# Varying a minibinder against a GYD domain-containing protein

The target was a GYD domain-containing protein from a Chloroflexota bacterium.

Target sequence: MATYIMLLKWTQQGVRAVTEAPDRIKQNRATADQMGIRSVGIWVTMGEYDLAAVFDAPDDQTMAAFALAVARRENSTSQTMRAFSEDEFVQIASGLPKDAGG

Starting binder sequence: SLKKALALIFGDFESDEYYADKKTKKDFLKALEELENVEIVNISAEFEDGYVTLTLKTKNGTTYTFKFEYDKDGNLKGLSVKKN

Binding was never measured; every structure and outcome here is a computed prediction.

## 1. Positions 2 and 40

The first variant put phenylalanine in place of the binder's Leu2 and methionine in place of Ile40. Leu2, in the first helix, had rested against the target's Gln61, while Ile40, in a loop, met target Asp60 through packing and a backbone hydrogen bond.

Together, the changes were predicted to make the binder more potent, and this became the working design. Both new residues kept the old contacts, with Phe2 also reaching target Ala64 and Ala65, and Met40 reaching Gln61 and Ala64. Alanines leave room on a helix surface, which these larger side chains probably filled, though neither can take sole credit.

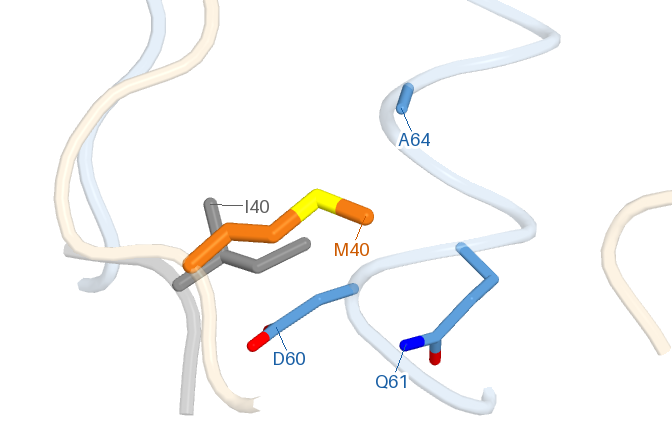
Methionine in place of Ile40 beside target Asp60, Gln61 and Ala64, with the old side chain gray, the new one orange and target residues blue. Only one of the repeated predictions is pictured each time, with dashes for its possible hydrogen bonds; the text goes by what most predictions agree on, which may be fewer bonds.

## 2. Positions 2 and 35

Asparagine went in place of both Phe2 and Leu35 of the binder. Phe2 had covered target Gln61, Ala64 and Ala65, and Leu35, in the second helix, had hydrogen-bonded to Gln61 through its backbone.

Swapped into the working design, the pair severely impaired predicted binding, leaving no reliable model of the complex. Small polar amides probably made poor substitutes for hydrophobic side chains, but either could have been responsible.

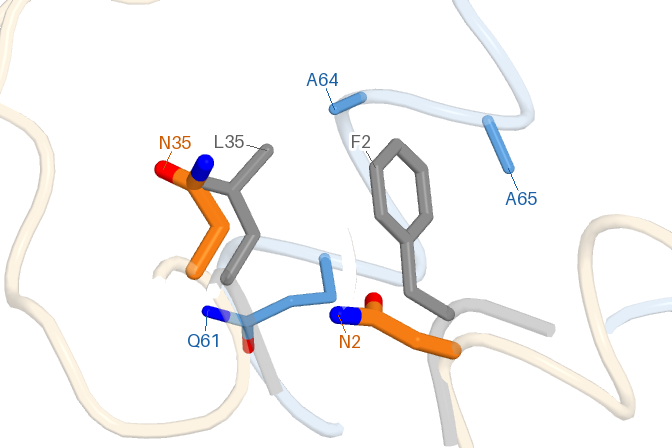
Asparagine in place of Phe2 and Leu35, with target Gln61, Ala64 and Ala65.

## 3. Positions 43 and 46

On the binder's first strand, this variant had glutamate in place of Ile43 and leucine in place of Glu46. Ile43 had nestled against target Met63, Ala64 and Thr80, pairing backbones with Thr80. Glu46 had lain against target Thr77.

Predicted affinity was far lower than the working design's, and the binder could not be placed with any certainty. Burying a charge in Ile43's largely nonpolar site would be costly, although this variant did not separate that from the leucine's effect.

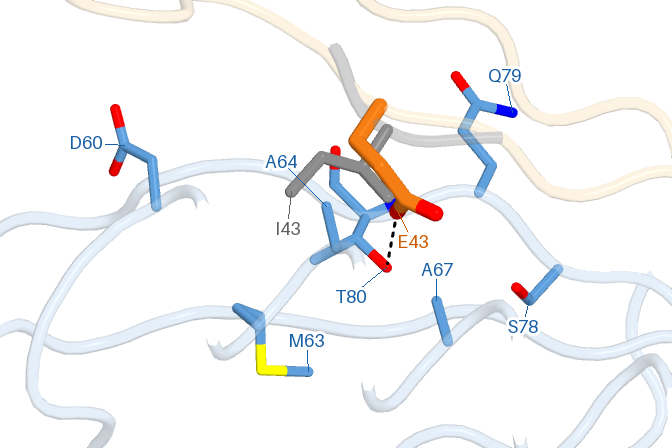
Glutamate in place of Ile43, with target residues including Met63, Ala64 and Thr80.

## 4. Positions 37 and 39

Next came phenylalanine in place of the binder's Asn37, in the second helix, and aspartate in place of the loop residue Glu39. The originals had only grazed target Gln61 and Asp60, respectively.

These changes left the binder less potent in the prediction. Phe37 found no lasting partner, Asp39 sat close to the target's Asp60, and binder Val38 lost a backbone hydrogen bond to Gln61. Repulsion between the aspartates may have contributed.

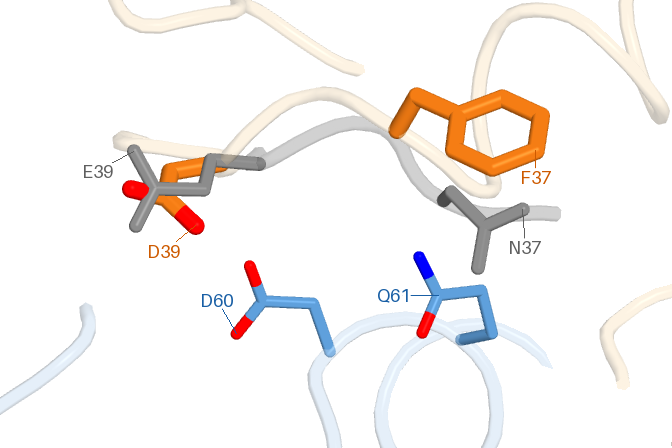
Aspartate in place of Glu39 and phenylalanine in place of Asn37, near target Asp60 and Gln61.

## 5. Position 42

The only change was leucine in place of Asn42, a residue on the binder's first strand that had hydrogen-bonded to target Gln79.

It sharply weakened modelled binding. Leu42 merely brushed target Gln79 and Thr80. Leucine resembles asparagine in size, but its side chain cannot hydrogen-bond, suggesting that this polar part of the target's strand suited an amide better.

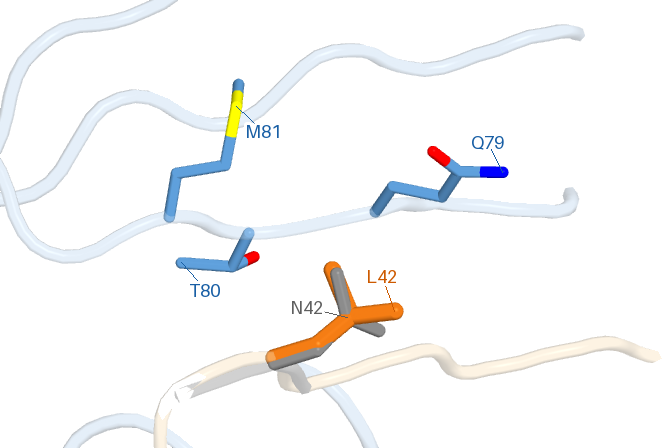
Leucine in place of Asn42, beside target Gln79, Thr80 and Met81.

## 6. Positions 2 and 36

This variant carried tryptophan in place of the binder's Phe2 and methionine in place of Glu36. Phe2 had spanned target Gln61, Ala64 and Ala65, whereas Glu36, in the second helix, had hardly reached Gln61.

Computed affinity came out lower than the working design's. Trp2 retained Gln61 and Ala64 but not Ala65, Met36 stayed peripheral, and binder Asn42 lost its bond to target Gln79. The bigger ring may have fitted less well, though it was not tested alone.

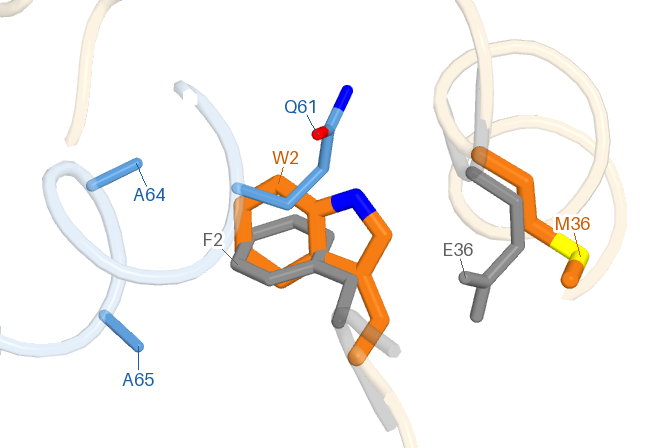
Tryptophan in place of Phe2 and methionine in place of Glu36, with target Gln61, Ala64 and Ala65.

## 7. Positions 9 and 68

The binder received phenylalanine in place of Ile9 and methionine in place of Phe68. From the first helix, Ile9 had touched target Ala65 and Ala69; from the third strand, Phe68 had leaned on the target's Leu68.

The changes rendered the binder less potent, as modelled. Phe9 kept Ala69 but traded Ala65 for target Thr31 and Met35, while Met68 made no consistent contact. Binder Tyr70 gained a hydrogen bond to target Arg72, which apparently did not make up for the altered hydrophobic packing.

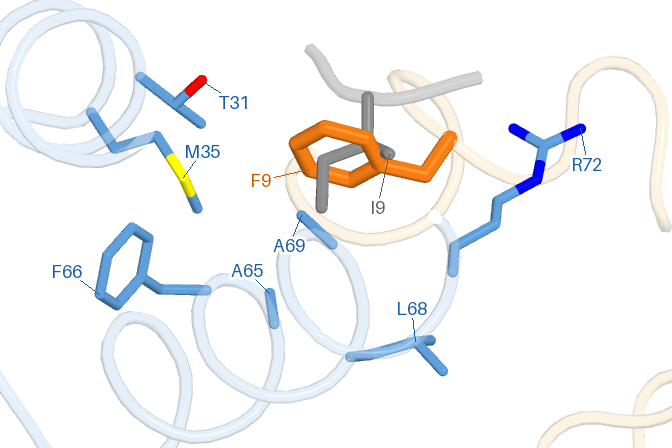
Phenylalanine in place of Ile9, with target residues including Thr31, Met35, Ala65 and Ala69.

## 8. Position 40

Here asparagine stood in place of the binder's Met40, which had stretched across target Asp60, Gln61 and Ala64 and bonded to Asp60 through its backbone.

This one change badly impaired predicted binding, and no trustworthy arrangement of the complex emerged. Asparagine could in principle make the same backbone bond, so the likelier loss was the hydrophobic bulk that both isoleucine and methionine had supplied.

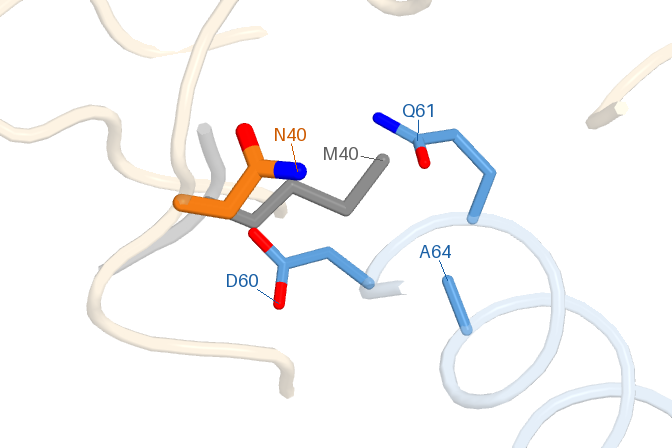
Asparagine in place of Met40, with target Asp60, Gln61 and Ala64.

## 9. Position 44

Asparagine was put in place of Ser44, on the binder's first strand. The serine had hydrogen-bonded to target Gln79.

Predicted affinity was higher, and this variant became the working design. Asn44 lay against Gln79 without the serine's hydrogen bond, and the binder's Asn42 lost its own bond to that glutamine. A slightly longer polar side chain may have fitted more snugly, but the contacts did not clearly explain the gain.

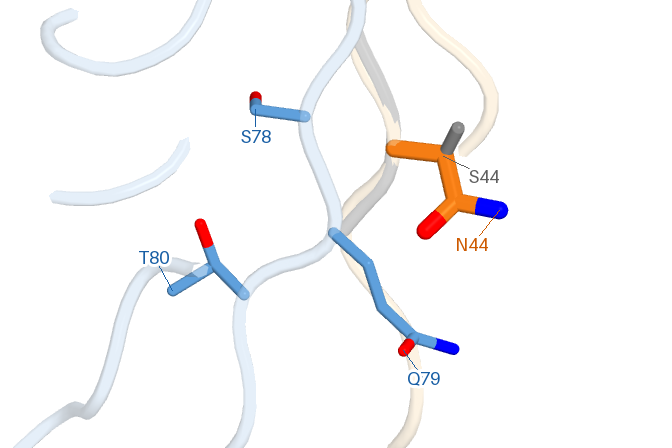
Asparagine in place of Ser44, alongside target Ser78, Gln79 and Thr80.

## 10. Positions 35 and 48

The changes were glutamate in place of the binder's Leu35 and asparagine in place of Glu48. Leu35 had made a backbone hydrogen bond to target Gln61; Glu48, on the first strand, had no regular partner on the target.

The binder became much less potent in the prediction. Glu35 kept the backbone bond and added another hydrogen bond to Gln61, while Asn48 stayed unengaged. Neighbouring contacts shifted, with binder Val38 releasing Gln61 and Leu56 leaving target Ala64. Perhaps Leu35 had helped seat its helix in a way an extra hydrogen bond could not replace.

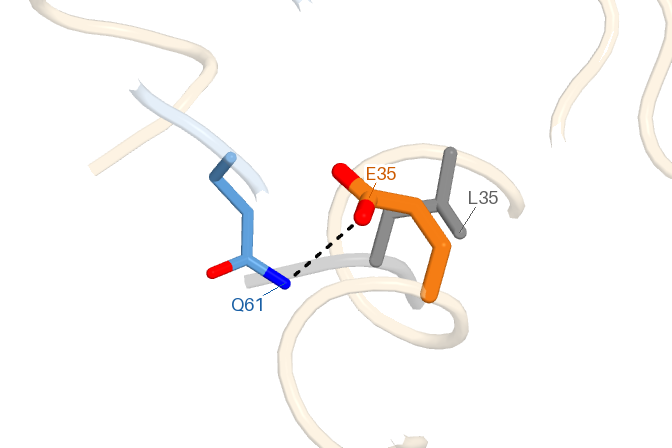
Glutamate in place of Leu35, next to target Gln61.

## 11. Position 46

Leucine in place of the binder's Glu46 was now tried alone. The glutamate had rested on target Thr77.

Modelled binding suffered greatly. Leu46 still touched Thr77, but the adjacent binder residue, Phe47, lost its backbone pairing with target Ser76 and its contacts with Arg72 and Asn75. Despite some new packing elsewhere, the branched hydrophobic residue seemed to unsettle this end of the paired strands. It could also have accounted for much of the loss in variant 3.

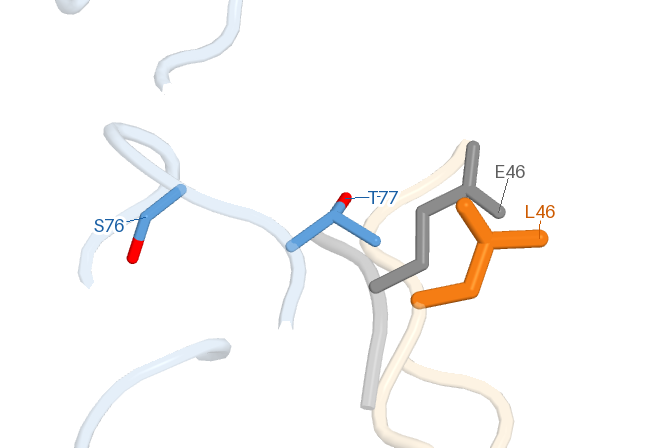
Leucine in place of Glu46, opposite target Ser76 and Thr77.

## 12. Positions 8 and 47

This variant combined isoleucine in place of the binder's Leu8 with leucine in place of Phe47. Leu8, in the first helix, had skimmed target Gln34 and Met35. Phe47 had sat against target Ala71, Arg72 and Asn75 and paired backbones with Ser76.

Computed affinity fell below the working design's. Ile8 only brushed Gln34. Leu47 kept Ala71 but shifted toward target Glu74 and Thr77, without the Ser76 pairing, which made it the likelier cause.

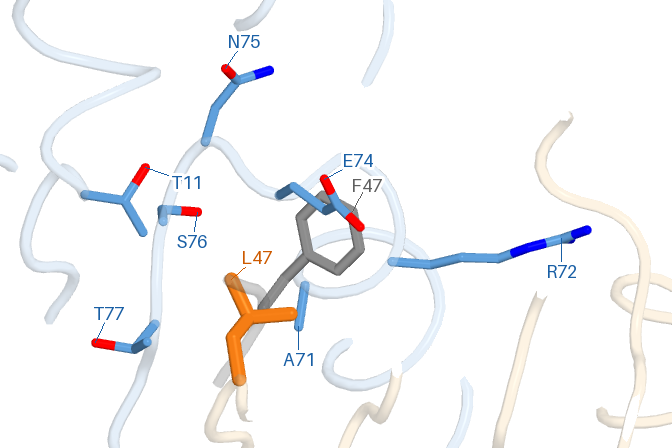
Leucine in place of Phe47, with target residues including Ala71, Arg72, Asn75 and Ser76.

## 13. Position 47

Leucine in place of the binder's Phe47 was then the sole change, again replacing the ring that had met target Ala71, Arg72 and Asn75.

The binder was again predicted to be less potent, so the change at position 8 had not been needed for a loss. Leu47 shifted as before, the pairing with target Ser76 disappeared, and binder Glu46 left Thr77. The broad, flat ring probably braced the end of the strand better than leucine could.

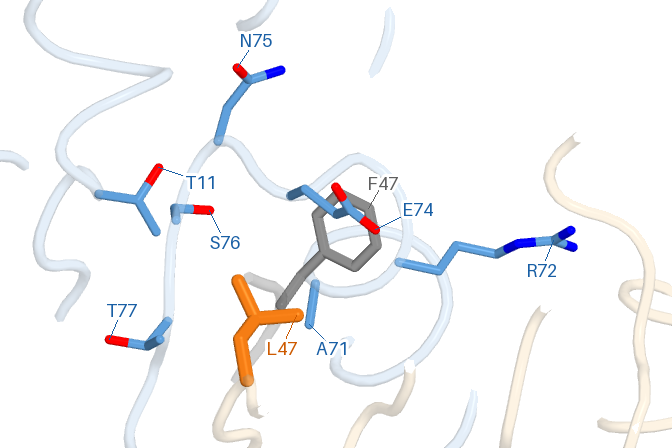
Leucine alone in place of Phe47, with target residues including Ala71, Glu74, Ser76 and Thr77.

## 14. Positions 42 and 68

Tyrosine went in place of the binder's Asn42, and leucine in place of Phe68. By now Asn42 had only slight contact with target Gln79 and Thr80, while Phe68 still met the target's Leu68.

In the working design, this pair strongly impaired predicted binding. Tyr42 scarcely reached Gln79, and the new leucine kept the contact with target Leu68. Elsewhere, binder Phe2 lost target Ala64 and Ile43 lost Met63. The interface may have loosened, but the contacts did not reveal which change was responsible.

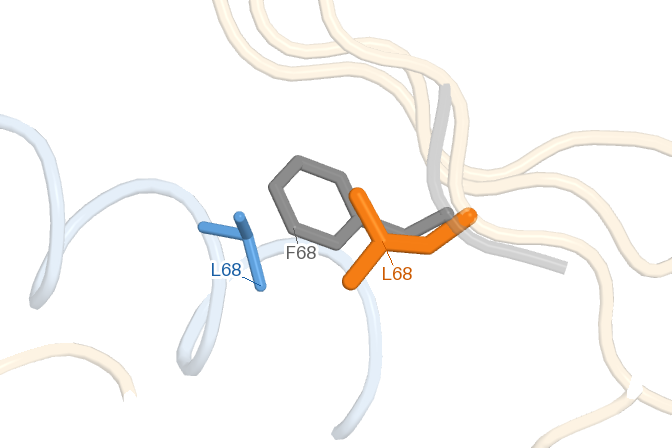
Leucine in place of the binder's Phe68, against the target's Leu68.

## 15. Positions 45 and 48

The binder's first strand took methionine in place of Ala45 and glutamine in place of Glu48. Ala45 had tucked against target Ala67 while pairing backbones with Ser78; Glu48 had made no persistent contact.

Predicted affinity was far lower, with no dependable placement of the binder. Two alanines in contact imply a tight space, so crowding by methionine seemed the likelier cause, although the glutamine could not be excluded.

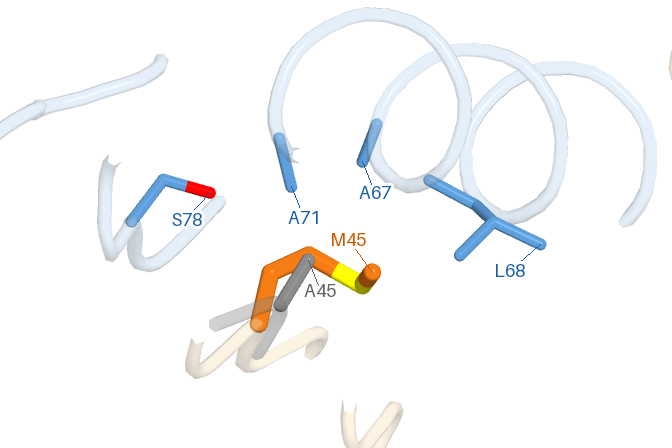
Methionine in place of Ala45, with target Ala67, Leu68, Ala71 and Ser78.

## 16. Positions 43 and 44

This variant had valine in place of the binder's Ile43 and arginine in place of Asn44. Ile43 had filled the space by target Met63, Ala64 and Thr80, pairing backbones with the last, and Asn44 had lain along Gln79.

The changes rendered the binder far less potent in the prediction, and its position became uncertain. Valine may have underfilled the hydrophobic site, or the long, charged arginine may have disrupted the strand contact.

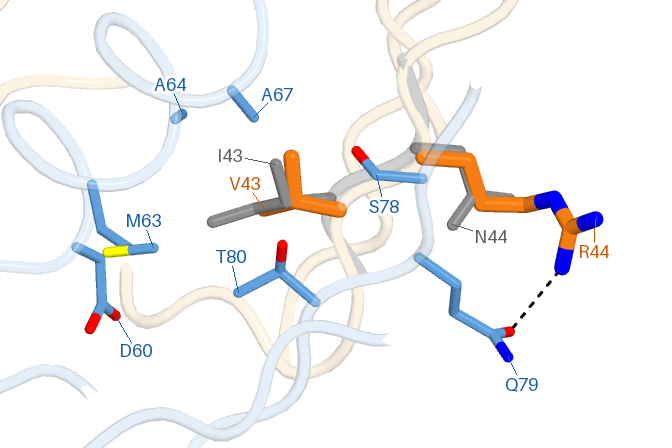
Valine in place of Ile43 and arginine in place of Asn44, with target residues including Met63, Ala64, Gln79 and Thr80.

## 17. Positions 36 and 46

Aspartate was put in place of the binder's Glu36, and lysine in place of Glu46. In the working design, Glu36 had made a backbone hydrogen bond to target Gln61, and Glu46 had touched Thr77.

The pair boosted predicted binding and was carried forward. Asp36 only grazed Gln61, and Lys46 stayed on Thr77. Binder Asn42 regained its bond to target Gln79, Asn44 bonded to the backbone of Ser78, and Ile9 reached target Met35, though Phe2 lost Ala65 and Phe47 lost Arg72. The strands may have settled together better. Unlike leucine, lysine shares glutamate's flexible stem and charged tip, but neither change was isolated.

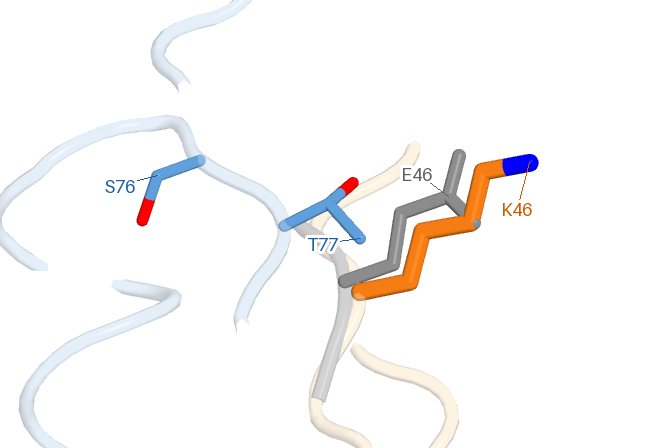
Lysine in place of Glu46, opposite target Ser76 and Thr77.

## 18. Positions 39 and 42

Serine went in place of the binder's Glu39, which had been at the fringe of target Asp60, and threonine in place of Asn42, which had hydrogen-bonded to Gln79.

Computed affinity was lower than the working design's. Ser39 remained marginal, Thr42 only skimmed target Thr80, and binder Asn44 lost its bond to Ser78. Threonine may have been a poor stand-in for the amide, though the serine could also have contributed.

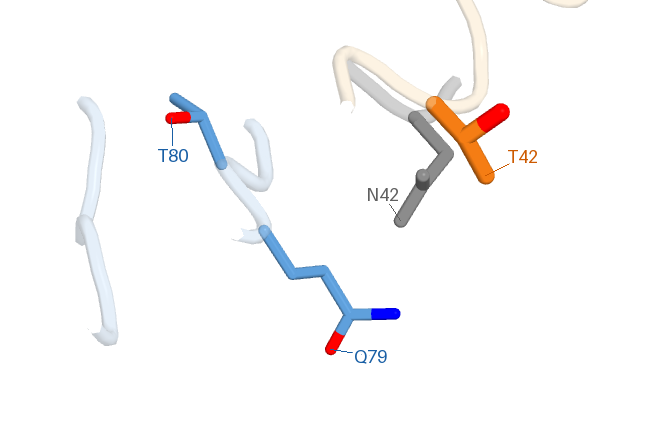
Threonine in place of Asn42, beside target Gln79 and Thr80.

## What the target wants from a binder

Variant 17 was the best design overall, carrying Phe2, Asp36, Met40, Asn44 and Lys46. Its interface was modelled confidently, and it was predicted to bind far better than the starting design.

Final sequence: SFKKALALIFGDFESDEYYADKKTKKDFLKALEELDNVEMVNINAKFEDGYVTLTLKTKNGTTYTFKFEYDKDGNLKGLSVKKN

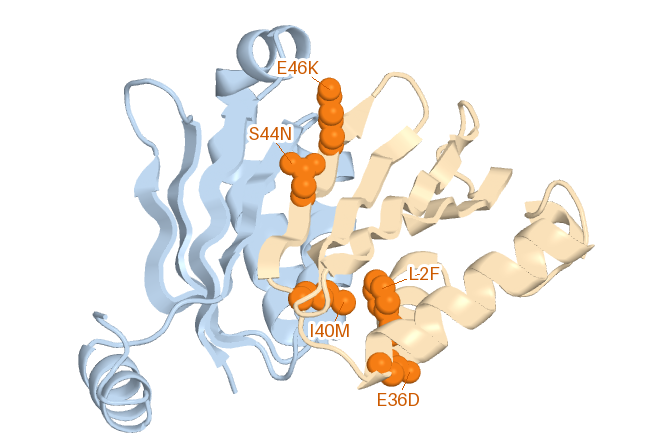
The whole final complex, with the target pale blue, the binder pale orange and side chains that differ from the start as orange spheres.

The predictions favored a binder strand paired with the target's, through the backbones of Ile43, Ala45 and Phe47 opposite target Thr80, Ser78 and Ser76. Their side chains met the target's helix, where the preferred pattern was a full-sized hydrophobic residue at 43, a small one at 45 and an aromatic ring at 47. Between them, polar residues fared best: asparagine at 42 and 44, by target Gln79, and a flexible charged residue at 46, over Thr77.

Along the target's helix, from Asp60 to Arg72, the models favored hydrophobic cover from the binder's Phe2, Ile9, Met40 and Phe68, with Leu35 retained nearby.

The clearest things to avoid, each tested alone, were asparagine at binder position 40 and leucine at 42, 46 or 47. Paired changes also cautioned, less firmly, against polar residues at 2 or 35, charge at 43, bulk at 45 and an aspartate close to target Asp60.